# Mutations in a nanobody against Stringent starvation protein A

Target, Stringent starvation protein A: MEKSFYHIVPCSRSARLIRKFRRHGIHFEVEAIPNSDNVRFLFPDLPVKQYHVVHLVFGEAGSPYIEDVHLAIIKVHE

Starting nanobody binder, numbered sequentially along the chain: QVQLQESGGGLVQAGGSLRVSCAASGRSLSDYTIAWFRQAPGKEREFLAAMLDGDTPVYGDSVRGRFTISRDYAKNSVDLQLDGLRPEDTAVYYCAAIDPDRGFLRAENYDYWGQGTQVTVSS

Folding the sequences together gives this model.
Amino acid sequence: MEKSFYHIVPCSRSARLIRKFRRHGIHFEVEAIPNSDNVRFLFPDLPVKQYHVVHLVFGEAGSPYIEDVHLAIIKVHE
Amino acid sequence: QVQLQESGGGLVQAGGSLRVSCAASGRSLSDYTIAWFRQAPGKEREFLAAMLDGDTPVYGDSVRGRFTISRDYAKNSVDLQLDGLRPEDTAVYYCAAIDPDRGFLRAENYDYWGQGTQVTVSS
């Protein structure tokens, strides 16, 4: 899967999100975050309707995926 | 209650492969998040991989691209294919189970453990 954007979620919420995205036929991968209780949900470029489902579920736009840099690009604070 | 049993460990040369298997009895593995951990002598248990919601794999950074987790529904097992083995992969490999809505990355959260299977990689 060519990765385009991601969302970070707590591990405990993963099962429910997996079921929801599968039900909508949305392709994704899940990636562990080192030293964390969170995972990354990774998405390819999605068709507009599927992107809207993902955006509605998370309530925000995802972060762009950049190869060779896992979570943060140079110590950015939120 | 679920009972877990690992198998498939052994001695292998560096660069070799092994498949370790985690069979369950008592309950379906579909009722749980199933994970593989390992513990080398003098080290803490290390998360390797988990199978979420039956079919979604998650891998730890140290094993990405070398290990593959898979499920066998007919055998009610979760297997871990270990490829490209190195001497530093020598450890006891454990499978564990936890309720799906709990955090799965930390070993201390797991309620059910197998006995472990020894994997030894020689040069």

All structures and outcomes below are predictions from a structural model, and none is verified by measurement.

## 1. Leu52→Arg

The binder mutation Leu52→Arg is predicted to be affinity-reducing. In the starting design, which serves as the first baseline, Leu52 of CDR2 rests against target Ile18. The mutant has no reliable bound pose, plausibly because a long, charged side chain suits this nonpolar contact poorly. Leu52 stays.

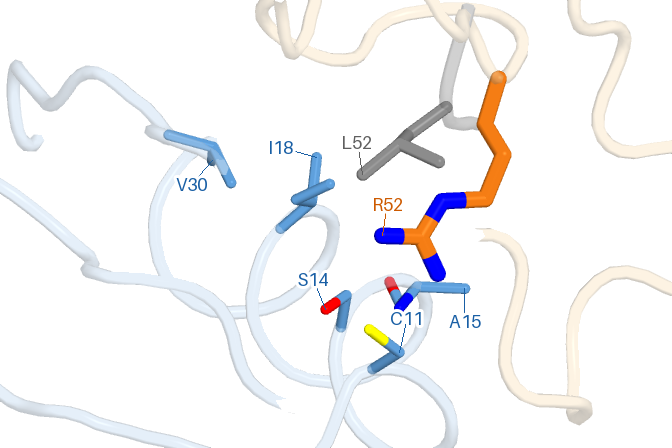
Leu52→Arg is overlaid on the baseline pose near target Cys11, Ala15, Ile18 and Val30, with the old side chain gray, the new one orange and target residues blue. Throughout, dashed lines are the polar contacts of just the one model drawn; the description keeps to bonds found in a majority of the models.

## 2. Val58→Arg + Asp101→Tyr

In the presence of Val58→Arg + Asp101→Tyr, predicted binding appears diminished. Val58 in CDR2 lies along the target strand at Val30, Glu31 and Ala32, while Asp101 in CDR3 only grazes target Ser12. The mutant cannot be placed with confidence. Arginine may fit the strand less well than compact valine, but the two effects are not separated, and neither mutation is kept.

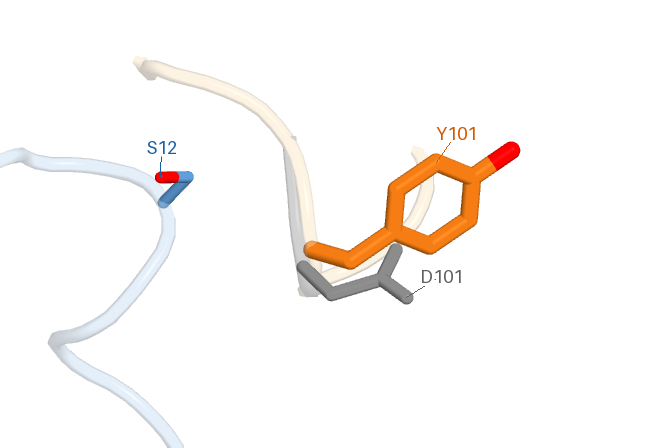
Asp101→Tyr is overlaid on the baseline pose beside target Ser12.

## 3. Pro100→Met + Gly103→Tyr

Against the target, the Pro100→Met + Gly103→Tyr mutant is predicted to perform worse than the baseline. Both CDR3 residues make only marginal contact, Pro100 with target Ser12 and Ala15, and Gly103 with target Cys11 and Ser12. No dependable pose emerges. Proline restricts a backbone and glycine permits unusual turns, so replacing them may alter the loop's shape. Both original residues remain.

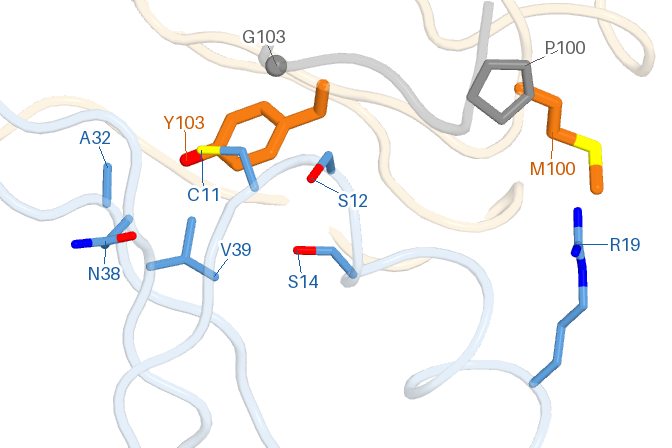
Pro100→Met + Gly103→Tyr is overlaid on the baseline pose near target Cys11, Ser12, Arg19 and Val39.

## 4. Asp101→Thr

Computed affinity following Asp101→Thr turns out about unchanged. Threonine brushes target Ser12 just as aspartate does, suggesting that the negative charge contributes little at this edge of the interface. The baseline retains Asp101.

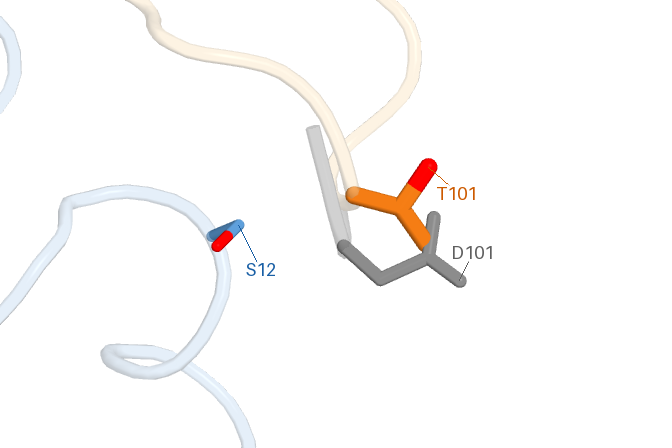
Asp101→Thr is shown beside target Ser12.

## 5. Thr56→Ser + Leu105→Trp

Given Thr56→Ser + Leu105→Trp, modelled binding drops. Thr56 in CDR2 touches target Ile18 and Val30 and hydrogen-bonds to Arg22, while Leu105 in CDR3 sits against target Cys11 and Asp37. The mutant's placement is uncertain. Serine removes a methyl group and tryptophan adds a bulky ring, and either could spoil the fit. Neither is adopted.

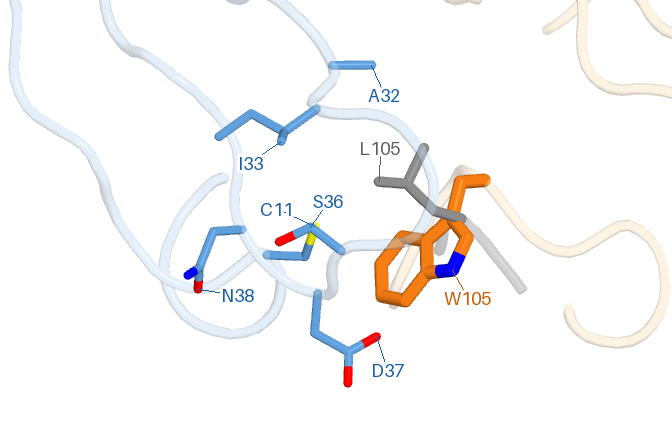
Leu105→Trp is shown near target Cys11, Ala32, Asp37 and Asn38.

## 6. Leu105→Ile

Leu105→Ile is predicted to be strongly affinity-enhancing. The side chain keeps its contact with target Cys11 and exchanges Asp37 for Ala32, a more natural partner for a hydrocarbon. Binder Asn109 gains a hydrogen bond to target Asp37, binder Arg106 shifts its packing from target Asp37 to Ser36, and binder Asp61 loses contact with target Pro34. The benefit may come from this wider rearrangement. Ile105 enters the baseline.

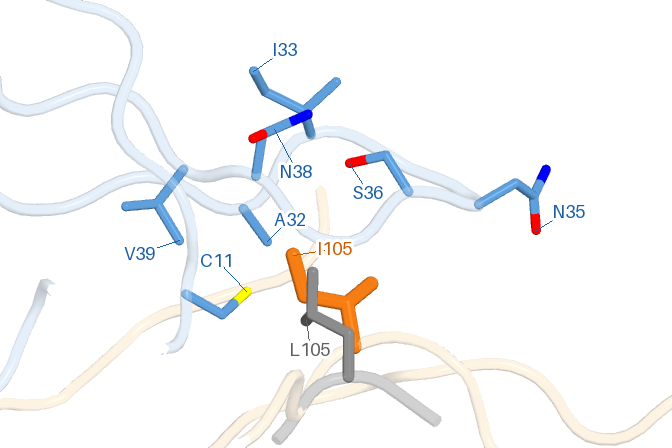
Leu105→Ile is shown near target Cys11, Ala32, Ser36 and Val39.

## 7. Val58→Lys + Gly103→Met

With Val58→Lys + Gly103→Met present, predicted binding appears greatly diminished. In the baseline, Val58 covers target Val30, Glu31 and Ala32, and Gly103 lightly touches target Cys11 and Asp37. The mutant yields no trustworthy pose and is discarded. As in mutants 2 and 3, a long cation at 58 or added bulk at 103 could be responsible, but neither is isolated.

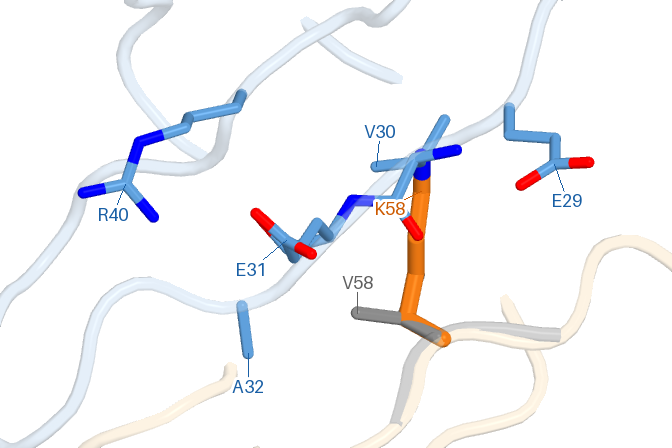
Val58→Lys is overlaid on the baseline pose near target Val30, Glu31 and Ala32.

## 8. Phe104→Pro

The Phe104→Pro mutant is expected to perform far worse against the target than the baseline. Phe104 in CDR3 sets its ring against target Cys11 and Val39, and the mutant has no well-defined pose. Proline removes the aromatic surface and constrains the backbone, probably disrupting a hydrophobic anchor. Phe104 stays.

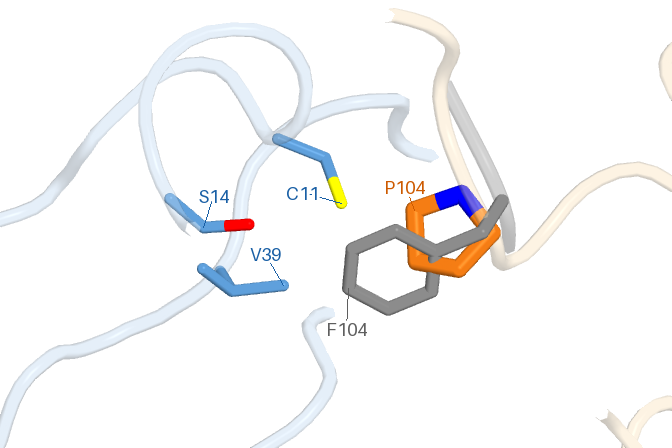
Phe104→Pro is shown with target Cys11, Ser14 and Val39.

## 9. Asp101→Thr + Gly103→Tyr

Predicted affinity following Asp101→Thr + Gly103→Tyr turns out much lower. Asp101 skims target Ser12, and Gly103 skims target Cys11 and Asp37; the mutant's contacts cannot be assigned reliably. Because Asp101→Thr alone is neutral on the earlier baseline, tyrosine is the likelier cause, perhaps because position 103 needs glycine's small size or flexibility. The baseline is unchanged.

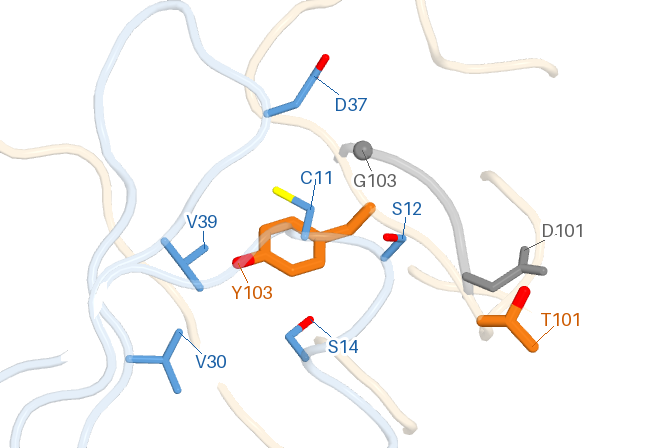
Asp101→Thr + Gly103→Tyr is overlaid on the baseline pose near target Cys11, Ser12, Asp37 and Val39.

## 10. Thr56→Val

Given Thr56→Val, modelled binding stays roughly level. Valine has a similar shape and preserves the contact with target Ile18, but lacks the hydroxyl that bonds to target Arg22. That bond appears dispensable, or its loss is offset by the more nonpolar surface. Thr56 is retained.

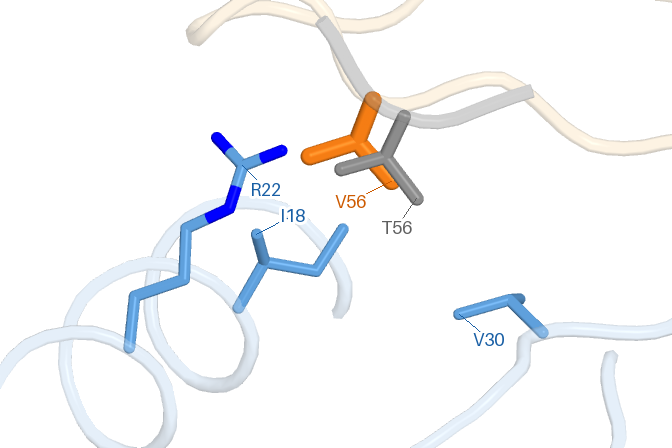
Thr56→Val is shown with target Ile18, Arg22 and Val30.

## 11. Asp53→Trp

The prediction for Asp53→Trp is enhanced affinity. This CDR2 position gives up a salt bridge with target Arg22 and instead lies against Ala15, Ile18 and Arg19 on the target helix. The broad indole ring can cover nonpolar surface, including the carbon stem of an arginine, which plausibly outweighs the lost ion pair. Trp53 joins Ile105 in the baseline.

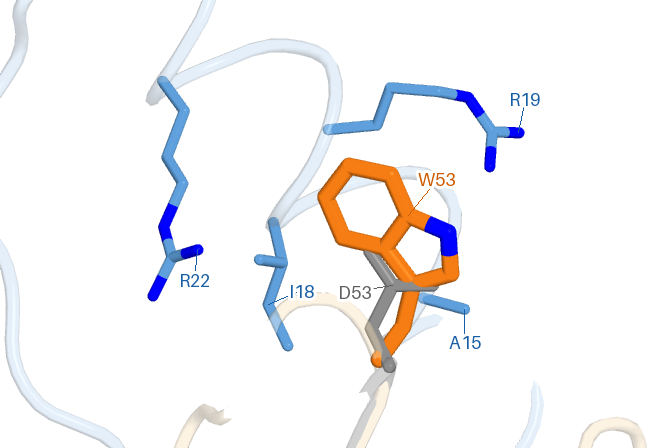
Asp53→Trp is shown with target Ala15, Ile18, Arg19 and Arg22.

## 12. Asp55→Phe + Asn109→Leu

In the presence of Asp55→Phe + Asn109→Leu, computed binding appears sharply diminished. Asp55 in CDR2 just reaches target Arg22, and Asn109 in CDR3 hydrogen-bonds to target Asp37. The mutant gives no convincing complex. Both mutations put a nonpolar group near a charged target residue, so either may be costly, and both are dropped.

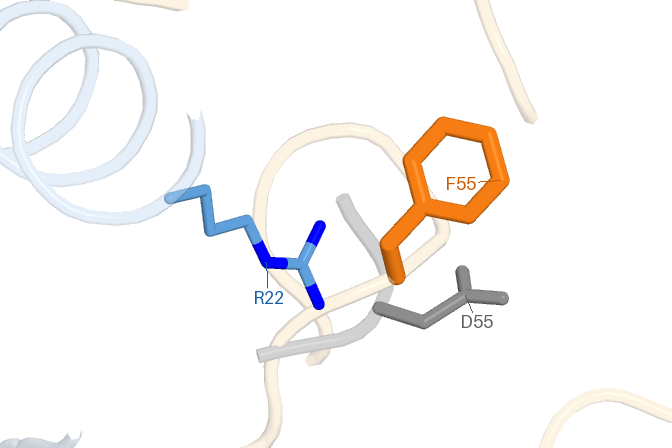
Asp55→Phe is shown beside target Arg22.

## 13. Ile105→Thr

Against the target, the Ile105→Thr mutant is predicted to fall far below the baseline. Threonine trades the contacts with target Cys11 and Ala32 for a hydrogen bond to the backbone of target Ser36. Binder Asn109 also loses its bond to target Asp37, although binder Leu52 gains contact with target Val30. A polar bond seems a poor substitute for hydrophobic bulk here, and Ile105 stays.

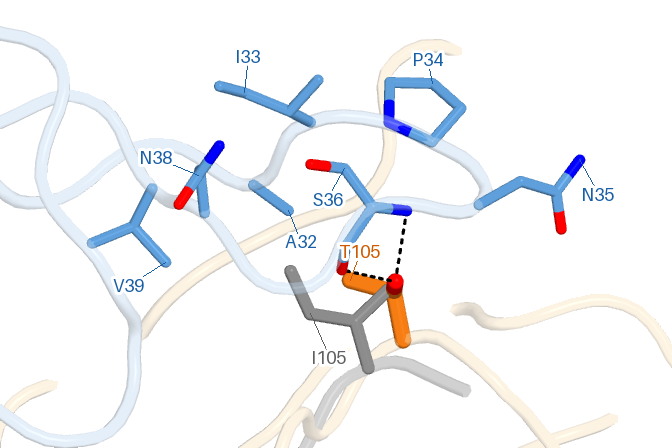
Ile105→Thr is shown near target Ala32, Ser36, Asn38 and Val39.

## 14. Asn109→His

Modelled affinity following Asn109→His is essentially unchanged. Histidine can also donate a hydrogen bond and maintains the one to target Asp37, which probably explains the tolerance. The baseline keeps Asn109.

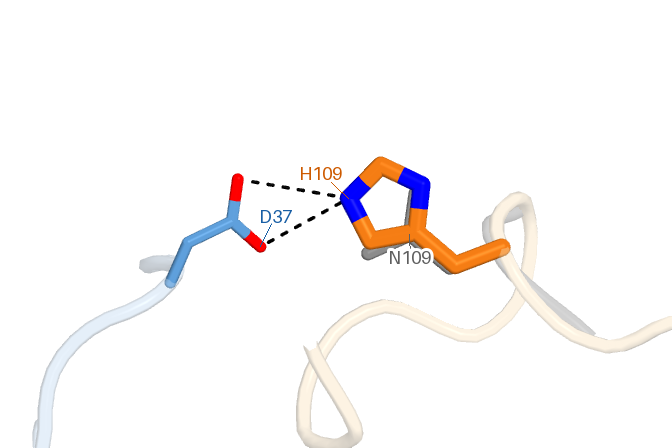
Asn109→His is shown beside target Asp37.

## 15. Arg106→Tyr

Given Arg106→Tyr, predicted binding drops steeply. Arg106 in CDR3 lies against target Asn35 and Ser36 and forms a salt bridge with Asp37. Tyrosine touches all three and hydrogen-bonds to the Asn35 backbone, but carries no charge.

Elsewhere, the binder gains contacts with target Val30 and Pro34 and sheds close like-charge pairings, while its Ile105 loses target Ala32. The added contacts apparently cannot make up for the losses, of which the salt bridge is the likeliest to matter. Arg106 remains.

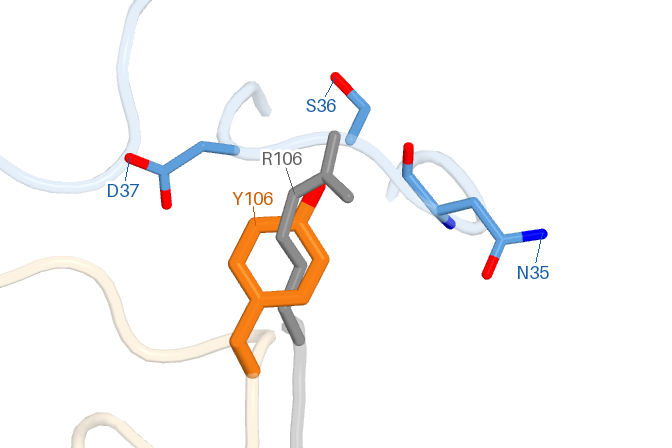
Arg106→Tyr is shown with target Asn35, Ser36 and Asp37.

## 16. Ile105→Ala + Asn109→Leu

Ile105→Ala + Asn109→Leu is predicted to be strongly affinity-reducing. Where isoleucine fits against target Cys11 and Ala32, alanine only grazes Cys11, Ile33 and Ser36. Leu109 cannot hydrogen-bond to target Asp37. Binder Arg106 also loses its contact with target Ser36, while binder Leu52 gains one with target Val30. Both mutations plausibly loosen the hold on the target loop, and neither is kept.

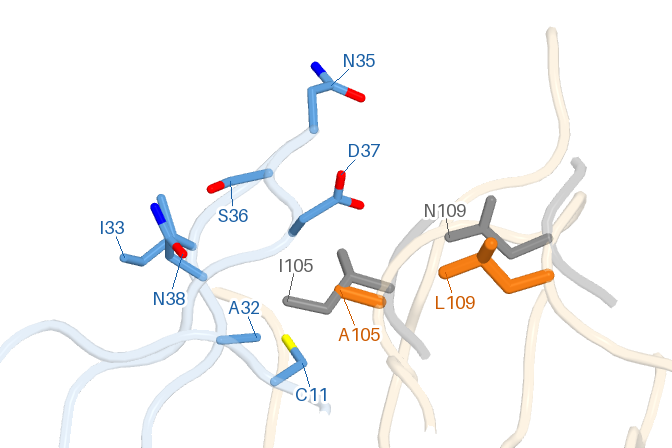
Ile105→Ala + Asn109→Leu is shown near target Cys11, Ala32, Ser36 and Asp37.

## 17. Arg102→Leu + Phe104→Trp

With Arg102→Leu + Phe104→Trp present, modelled binding appears much weaker. Arg102 in CDR3 makes only glancing contact with target Cys11 and Ser12, whereas Phe104 is seated against target Cys11 and Val39. The mutant's pose is unresolved. Tryptophan may be too large for this site, although the loss of arginine could also contribute. The baseline stands.

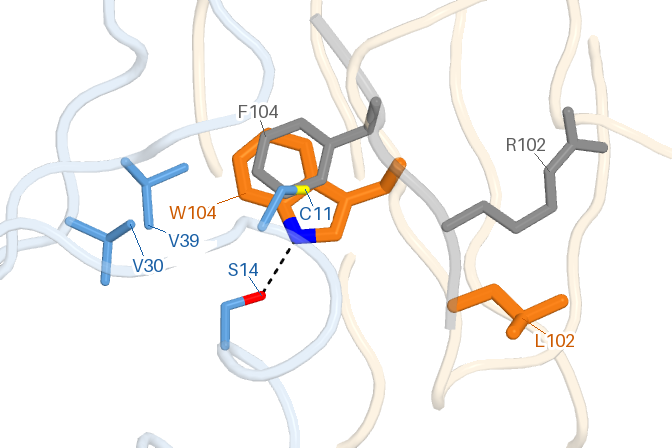
Arg102→Leu + Phe104→Trp is shown with target Cys11, Ser14, Val30 and Val39.

## 18. Tyr59→Phe + Ile105→Leu

Against the target, the Tyr59→Phe + Ile105→Leu mutant is predicted to perform better than the baseline. Position 59 in CDR2 loses a hydroxyl and still only brushes target Ala32. The restored Leu105 keeps target Cys11 and exchanges Ala32 for Asp37 and Asn38. Binder Asp61, Arg64 and Arg106 gain packing against target Pro34, Glu31 and Asp37, respectively, while binder Phe47 loses target Ala32.

Like-charge approaches also disappear, between binder Asp61 and target Glu31 and between binder Arg64 and target Lys3. A better-seated framework may explain the gain, but neither mutation can be credited alone, particularly as mutant 6 favors isoleucine in another background. Both are carried forward.

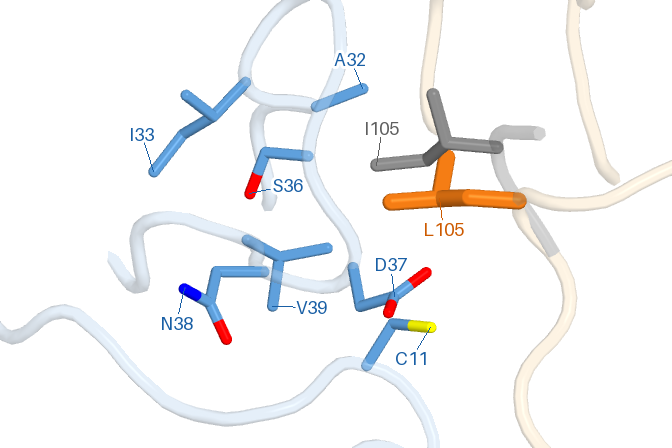
Ile105→Leu is shown near target Cys11, Ala32, Asp37 and Asn38.

## Final design and target preferences

The best design is mutant 18, which differs from the start by Asp53→Trp + Tyr59→Phe. It is predicted to bind far better than the starting nanobody, with moderate confidence in the modelled interface.

Final sequence: QVQLQESGGGLVQAGGSLRVSCAASGRSLSDYTIAWFRQAPGKEREFLAAMLWGDTPVFGDSVRGRFTISRDYAKNSVDLQLDGLRPEDTAVYYCAAIDPDRGFLRAENYDYWGQGTQVTVSS

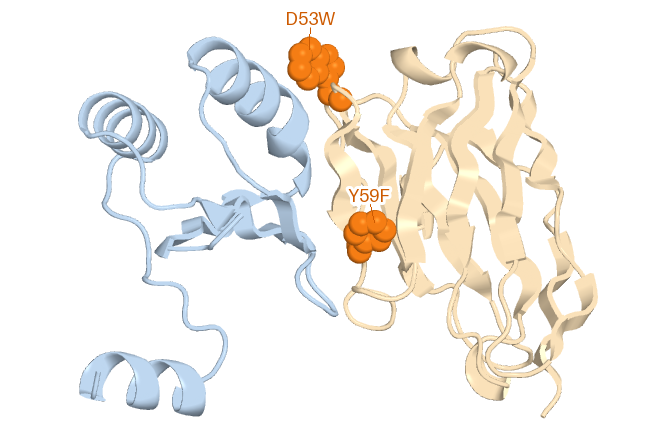
The whole final complex shows the target in pale blue and the binder in pale orange, with the Trp53 and Phe59 side chains as orange spheres.

In CDR2, the predictions favor nonpolar cover for the target helix and strand: tryptophan at 53 against target Ala15, Ile18 and Arg19, leucine at 52 and threonine or valine at 56 against target Ile18, and valine at 58 along target Val30 to Ala32. Phe59 is supported only in combination with Leu105.

In CDR3, they favor phenylalanine at 104 against target Cys11 and Val39, and leucine or isoleucine at 105, depending on the background. Target Asp37 is best met by positively charged arginine at 106. With Ile105, it also accepts a hydrogen bond from asparagine or histidine at 109.

The predictions disfavor arginine at binder position 52, proline at 104, threonine at 105 and tyrosine at 106. On the weaker evidence of paired mutations, they also argue against long cations at 58, replacing Gly103 with a large residue, tryptophan at 104 or 105, alanine at 105 and leucine at 109.